# Minibinder mutations against a P22 coat protein-protein 5 domain protein

A phenylalanine on a strand gave the target site a distinctive aromatic surface, in a region that also held aliphatic and charged side chains. The target was a P22 coat protein-protein 5 domain protein from Bacillota, and the binder was a 72-residue minibinder with two helices joined by a loop.

Target sequence: MSNYNSIEKIISEEILRTNEDNLIARKICNTVYSGDIKKKGDSVVLVGLSEPTVYNYTGTVSYEDVSDASMILNIDQDKAFSFKIKDIEELRSSIGLKESQARRASYNLKLEVDKYVLGLYAAAGQTYTDTTVTPSNVLKVLGEIKQKLEEVNVPDGRTFIVIPPFIKTKLMLAGIKFQINNGVNGTGTIGFTDELGYDVFVSNQLAKVVDGATTKYMVLAGSYSSIAYAEQVLETQILDKLENSFDKAVRGRLVFGAKVVKPNELVAAGLVDGTNEI

Starting binder: SMTKKELKERFIELFIQLMFLLVKYEFWGDAPEGKDPSEDPNYMSDETFDRKLAALLKEMREIIDELERMNQ

Modelled complex:
């Protein structure tokens, strides 16, 4: 019988490009600083410029120094995954499992990054009053959140909102249509809706705050400049086992940091799942 | 020339490289919003991924073929 069947299996069955995914943090954050990181514990100086003041011209020119206002972004998050490989016979019988474990590690790293960034809600400079959301008030709630951003001159079309799935349901019941990516039932797809003026992202990684019998989801809306994010390349290590074993322990690491740098351009709203009655 | 043991160890090393290639591509296969992909040292285009994948799979296949020849 052909001895090549196992290599064809490695090539044809195990290499799947999966899922587009859900790394919302890199989509909503300012990421220009990522190239400055060398290791965990590094800091990135975020150069902020004070804006020149506009004044009435009276025939005298005044020159102002643009202050070198800066903030420190600490690269303090360190996430790791690991797995073991015994020998070639284990690989031949379990290669699909090992590939699935590697893809799941990537997915779990994405979730951890999103959870951290969305957990920065307490640093938002604007808040919206905690509200129980129904289909009859969802447009009002999201519209009032948007108004807070418009009042600080966030540019049109450059605002995001990250919502839990139940807010998406309220919007659908209120008659809002989302752009569907990859066909019917491609749920979780990010879309723009003319009624709201947001780039809408759906995530289960929003922070949850329990207050008695109610759970509020800390929804975030803001400019793409409000949160700074920086990440390091995934490091890999092969950890040998000493003496009498062929086991290999393999570890990968992601090091990153995120900080709210324009608090007034970020709104946090504690929203509670209400009834679906209109 | 490589022994059976050396070939098996090399295959495991290549599989580890394959797993990290998959993780890196899955995580960094999209450029960050608002950034030129050429300026992101972590970004990996589809073309670069396909090329690295093909090279790893080719060497892994050659090792399996050699191990099978040694068993004949």
């Amino acid at each position: 019988m052909s001895n090549y069947n196992s290599i064809e299996k490695i090539i044809s069955e195990e290499i799947l490009r999966t899922n587009e995914d859900n790394l919302i943090a890199r989509k909503i954050c300012n990421t220009v600083y990522s190239g400055d990181i060398k290791k965990k514990g590094d800091s990135v100086v975020l150069v902020g410029l004070s804006e020149p003041t506009v004044y009435n011209y009276t025939g005298t020119v005044s020159y102002e120094d643009v202050s070198d206002a800066s903030m420190i972004l600490n690269i303090d998050q360190d996430k790791a995954f690991s797995f073991k490989i015994k020998d070639i016979e284990e690989l031949r019988s379990s290669i699909g499992l090992k590939e699935s474990q590697a893809r799941r590690a990537s997915y779990n790293l994405k979730l951890e990054v999103d959870k951290y960034v969305l957990g920065l809600y307490a640093a938002a400079g604007q808040t919206y009053t905690d509200t129980t959301v129904t289909p009859s008030n969802v447009l009002k709630v999201l519209g009032e959140i948007k108004q807070k951003l418009e009042e600080v001159n966030v540019p049109d079309g450059r605002t995001f909102i990250v919502i839990p799935p139940f807010i998406k349901t309220k919007l659908m019941l209120a008659g809002i249509k989302f752009q569907i990516n990859n066909g019917v039932n491609g749920t979780g797809t990010i879309g723009f809706t003319d009624e709201l003026g947001y780039d809408v992202f759906v995530s289960n990684q929003l922070a949850k705050v329990v207050d008695g019998a109610t759970t509020k989801y800390m929804v975030l809306a803001g400019s793409y400049s409000s949160i700074a994010y920086a990440e390091q390349v995934l490091e890999t290590q092969i950890l040998d086992k000493l003496e009498n074993s062929f086991d290999k322990a393999v570890r990968g690491r992601l090091v990153f940091g995120a900080k709210v740098v324009k608090p007034n351009e970020l709104v946090a709203a504690g929203l509670v799942d209400g009834t679906n009655e209109i | 020339s490589m022994t059976k043991k050396e070939l098996k160890e090399r295959f495991i090393e290549l599989f580890i490289q394959l797993m990290f290639l998959l993780v890196k591509y899955e995580f960094w296969g999209d450029a960050p919003e608002g950034k030129d992909p050429s300026e992101d040292p972590n970004y990996m285009s589809d073309e670069t991924f396909d090329r690295k994948l093909a090279a790893l799979l080719k060497e892994m296949r050659e090792i399996i073929d050699e191990l099978e020849r040694m068993n004949q």

All structures and outcomes were computed, and none was confirmed by experiment. Each design was built on and compared with the reference, the best binder up to that point.

## Design 1: Lys35Gln

Lys35Gln changed the binder loop, where the lysine's contacts were unknown because the starting binder could not be placed reliably. This design was predicted to outperform the reference and replaced it. Gln35 hydrogen-bonded to target Thr31 and lay against Val32, suggesting that a neutral amide suited this uncharged patch.

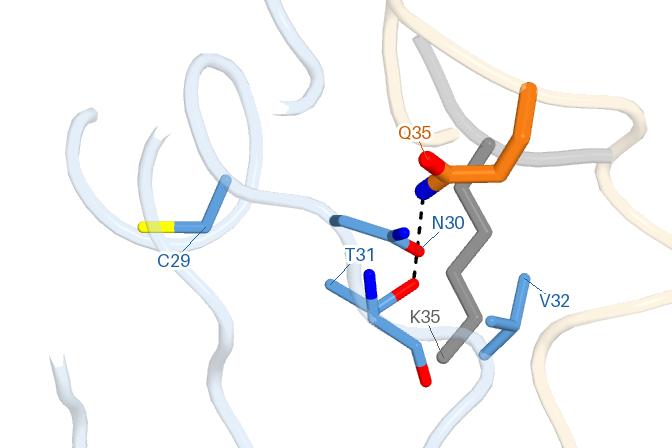
Lys35Gln near target Thr31 and Val32, with the old binder overlaid on the new pose, the old side chain gray, the new one orange and target residues blue. In every panel, a dashed line is a polar contact in that particular model; the description keeps to bonds found in a majority of the models.

## Design 2: Lys8Trp and Met19Leu

In binder helix 1, Lys8 had touched target Ile88 and paired with Glu89, while Met19 met target Phe83, Lys98 and Ala102. The predicted effect of Lys8Trp with Met19Leu was neutral, and neither was kept. Trp8 lost the salt bridge but added target Tyr4, Ile7 and Phe246, possibly an even trade. Leu19 retained methionine's partners.

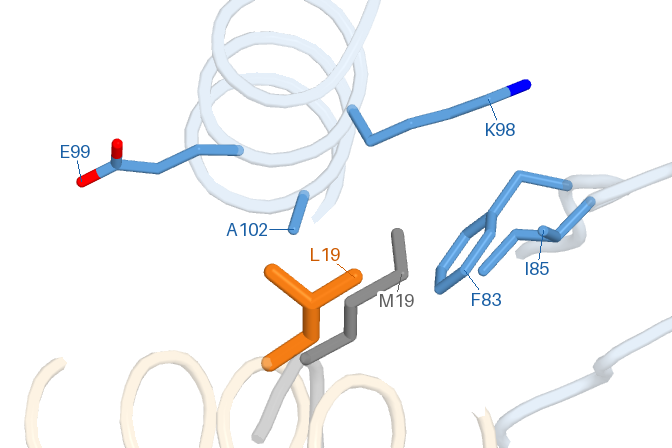
Met19Leu beside target Phe83, Lys98 and Ala102.

## Design 3: Leu57Lys and Ile64Lys

In binder helix 2, Leu57 had grazed target Ile11 and Ser12, and Ile64 had rested on target Tyr4. With Leu57Lys and Ile64Lys, computed binding held steady, so the reference stayed. The pose shifted and neither lysine engaged the target firmly, suggesting that these positions contributed little at this stage.

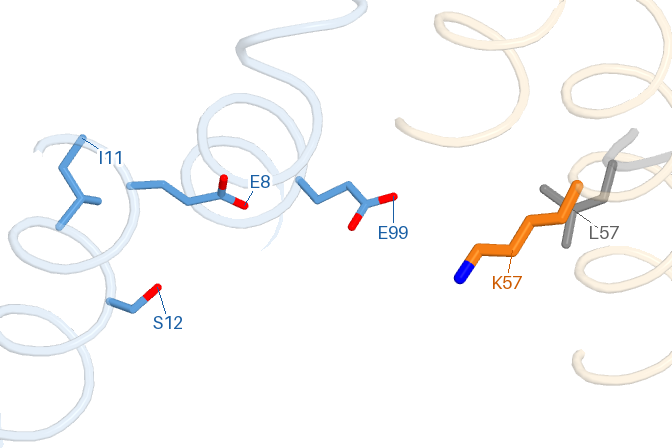
Leu57Lys with target Ile11 and Ser12.

## Design 4: Gln35Glu

Gln35Glu put a charge on the loop residue that met target Thr31 and Val32. The mutation was estimated to diminish binding and was dropped. No reliable pose emerged, but with both lysine and glutamate ranking below glutamine, the position appeared to prefer an uncharged group.

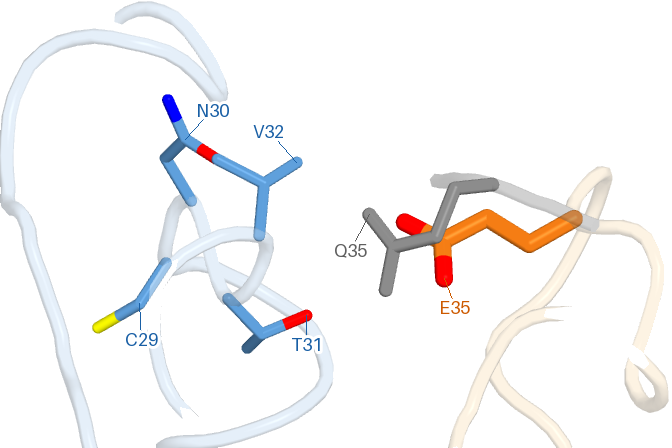
Gln35Glu near target Thr31 and Val32.

## Design 5: Asp30Ile

Asp30Ile replaced a loop aspartate that had a salt bridge with target Lys27 and a backbone hydrogen bond to Arg26. This binder surpassed the reference in predicted binding and was carried forward. Ile30 kept the backbone bond and nestled against target Leu23 and Lys27, so nonpolar contact was probably worth more here than the charge pair.

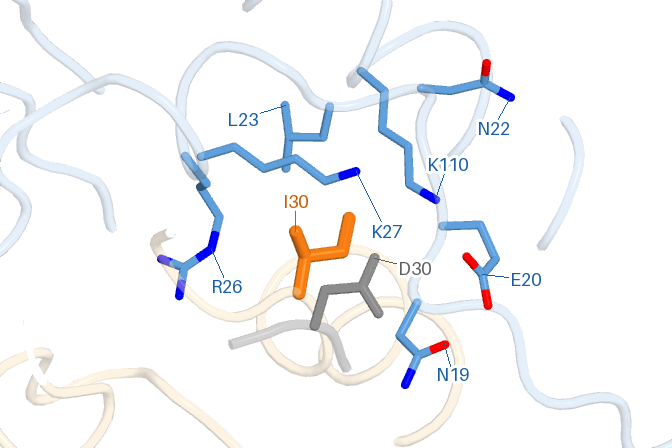
Asp30Ile among target Leu23, Arg26 and Lys27.

## Design 6: Phe27Ile and Leu53Arg

Binder Phe27, in helix 1, had contacted target Leu23, Ser106, Leu109, Lys110 and Leu254, while Leu53, in helix 2, touched target Ile15. The modelled effect of Phe27Ile with Leu53Arg was an improvement, and both were kept. Ile27 held only its backbone bond to target Arg26, whereas Arg53 hydrogen-bonded to the backbone of target Ser12 and Ile15. The new bonds may have helped, but neither mutation was tested alone.

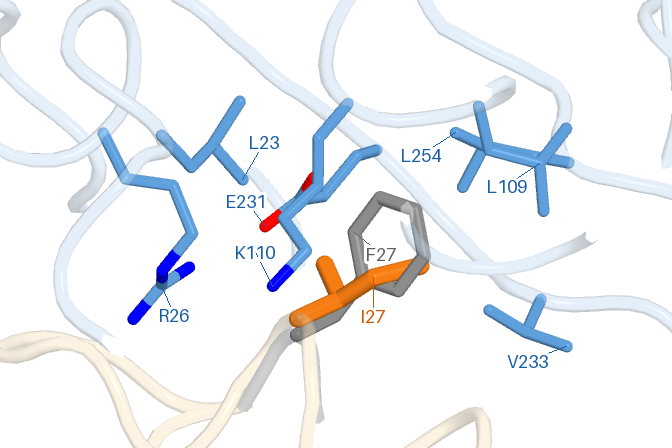
Phe27Ile with target Leu23, Arg26 and Leu254.

## Design 7: Pro32Asn

Pro32Asn removed a loop proline that only brushed target Arg26, Lys27 and Thr31. Predicted binding worsened, so proline stayed. Asn32 hydrogen-bonded to the backbone of target Arg26, Cys29 and Tyr224, gains that did not explain the result. Proline's rigidity may have supported the loop's shape.

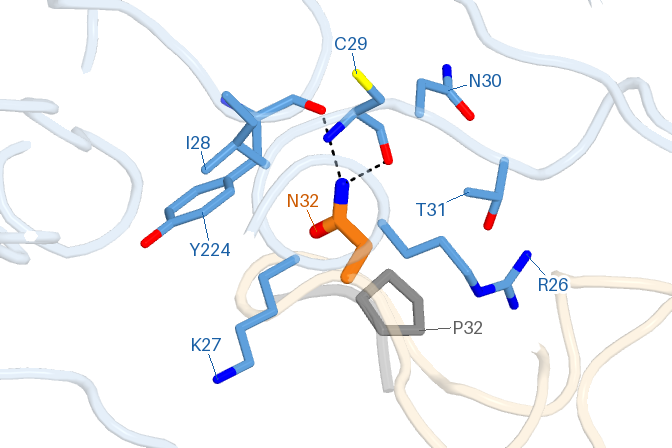
Pro32Asn near target Arg26, Cys29 and Tyr224.

## Design 8: Trp28Phe and Arg61Tyr

Binder Trp28, in helix 1, had touched target Arg26, Gln232 and Val233 and hydrogen-bonded to Glu231, while Arg61, in helix 2, met target Glu8. Trp28Phe with Arg61Tyr was estimated to leave binding about unchanged, and the pair was set aside. Phe28 covered the same target strand without the hydrogen bond, and Tyr61 had no lasting contact. Aromatic packing at position 28 may have been enough.

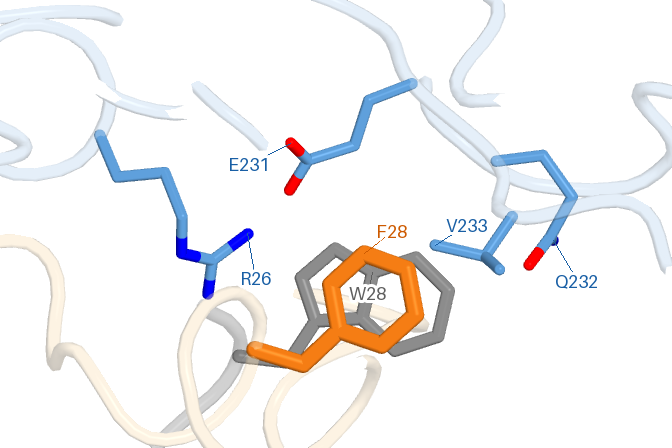
Trp28Phe against target Glu231, Gln232 and Val233.

## Design 9: Leu18Met

Leu18Met altered a helix 1 residue resting on target Ile15. This design matched the reference in predicted binding, and leucine remained. Met18 touched the same isoleucine, consistent with an exchange of similar nonpolar side chains.

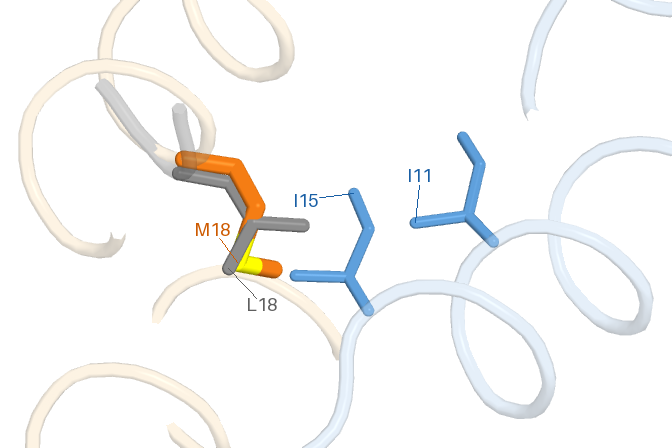
Leu18Met beside target Ile11 and Ile15.

## Design 10: Phe15Leu and Glu33Gln

Binder Phe15, in helix 1, had met target Ile11, Ile85, Leu91 and Lys98. In the binder loop, Glu33 had contacted target Arg158, Phe201 and Tyr224 and formed a salt bridge with Lys27. The computed effect of Phe15Leu with Glu33Gln was an improvement, giving a new reference. Leu15 sat against target Ile95 and Lys98, while Gln33 kept its backbone bond to target Lys27 and both aromatic partners. The salt bridge thus seemed dispensable, although credit could not be divided between the mutations.

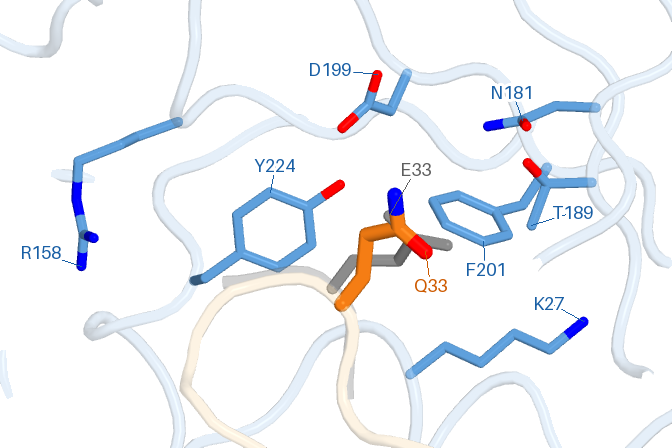
Glu33Gln with target Lys27, Phe201 and Tyr224.

## Design 11: Leu18Asn and Arg53Leu

Binder Leu18 now leaned on target Glu99, with which binder Arg53 formed a salt bridge. With Leu18Asn and Arg53Leu, modelled binding worsened, and both were discarded. Asn18 only skimmed target Ile15 and Lys98, and Leu53 returned to target Ile15. Looser packing, the lost charge pair or both could have been responsible.

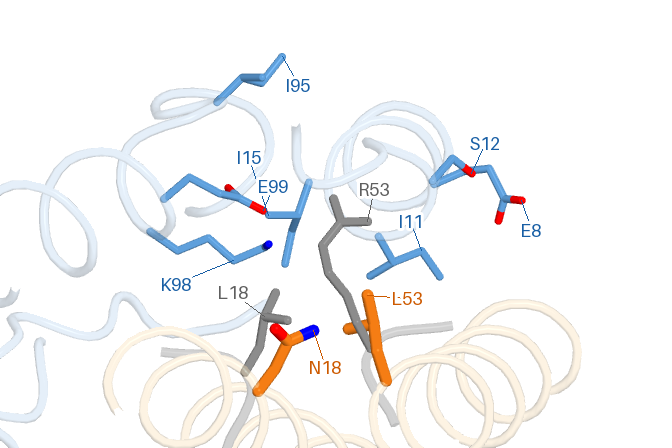
Arg53Leu and Leu18Asn near target Ile15, Lys98 and Glu99.

## Design 12: Leu18Lys

Leu18Lys changed only the leucine beside target Glu99. It was estimated to diminish binding and was not kept. Lys18 formed a salt bridge with that glutamate, but binder Lys5, Lys8 and Glu9 lost contact with target Phe246. Together with the tolerated methionine, this suggested that position 18 preferred a nonpolar side chain.

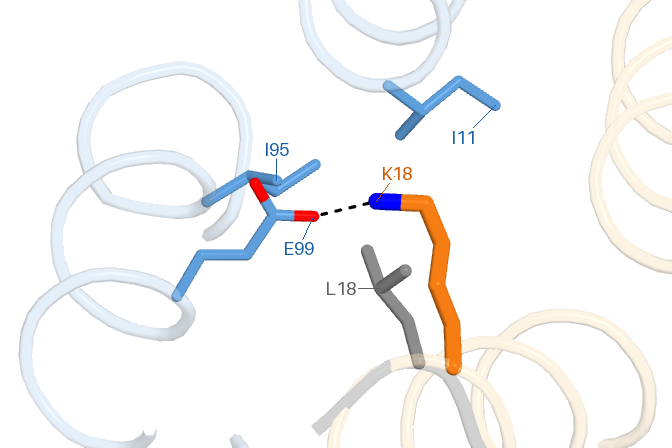
Leu18Lys with target Ile95 and Glu99.

## Design 13: Tyr25Phe and Glu68Ser

Binder Tyr25, in helix 1, had no stable target partner, while Glu68, in helix 2, paired with target Arg92. The binder carrying Tyr25Phe and Glu68Ser was predicted to match the reference, which stayed. Neither new residue held a contact, and binder Asp65 also lost its salt bridge to target Arg92, implying that these charge pairs added little.

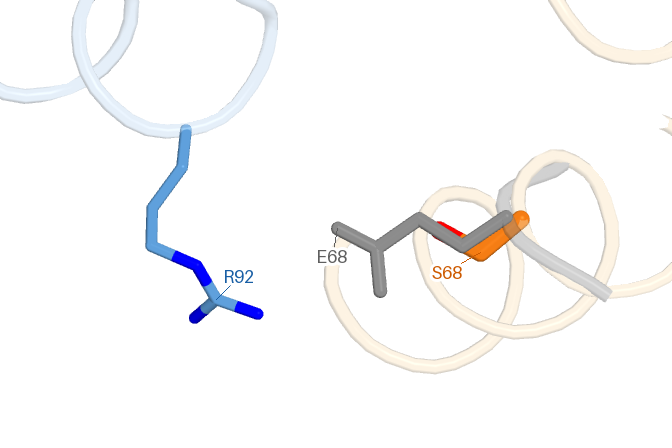
Glu68Ser near target Arg92.

## Design 14: Leu22Val

Leu22Val shortened a helix 1 side chain lying against target Glu99 and Ala102. Its predicted effect on binding was an improvement, and it was kept. Val22 retained both partners and added target Arg103, perhaps because a smaller side chain let the helices fit more closely.

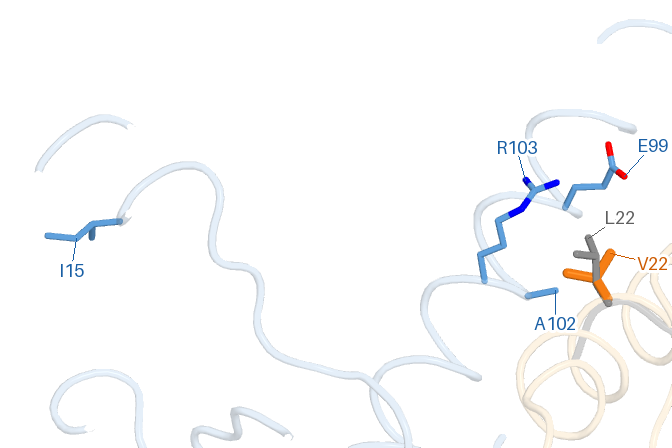
Leu22Val against target Glu99, Ala102 and Arg103.

## What the target wanted from a binder

Design 14 was the overall best, with predicted binding far better than the start. It carried Phe15Leu, Leu22Val, Phe27Ile, Asp30Ile, Glu33Gln, Lys35Gln and Leu53Arg.

Final binder: SMTKKELKERFIELLIQLMFLVVKYEIWGIAPQGQDPSEDPNYMSDETFDRKRAALLKEMREIIDELERMNQ

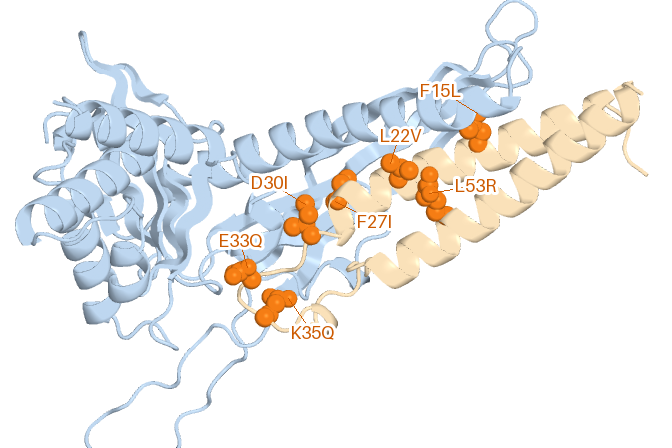
The final complex, with the target pale blue, the binder pale orange and side chains that differ from the start as orange spheres.

The predictions favored a nonpolar face on binder helix 1. Its Ile12, Ile16, Met19, Phe20 and Val23 covered target strand residues including Phe81, Phe83, Ile85 and Val250. Binder position 18 suited leucine or methionine, 22 suited compact valine, and 28 accepted either aromatic tried. Aliphatic residues at 15 and 27 were favored, as was Arg53 from helix 2 opposite target Glu99, though each only within a paired mutation.

In the binder loop, the predictions favored isoleucine at 30 against target Leu23, proline at 32, and neutral glutamine at 35 beside target Thr31. They argued against a charge at 35, lysine at 18 and asparagine at 32, even though the last two formed new polar bonds.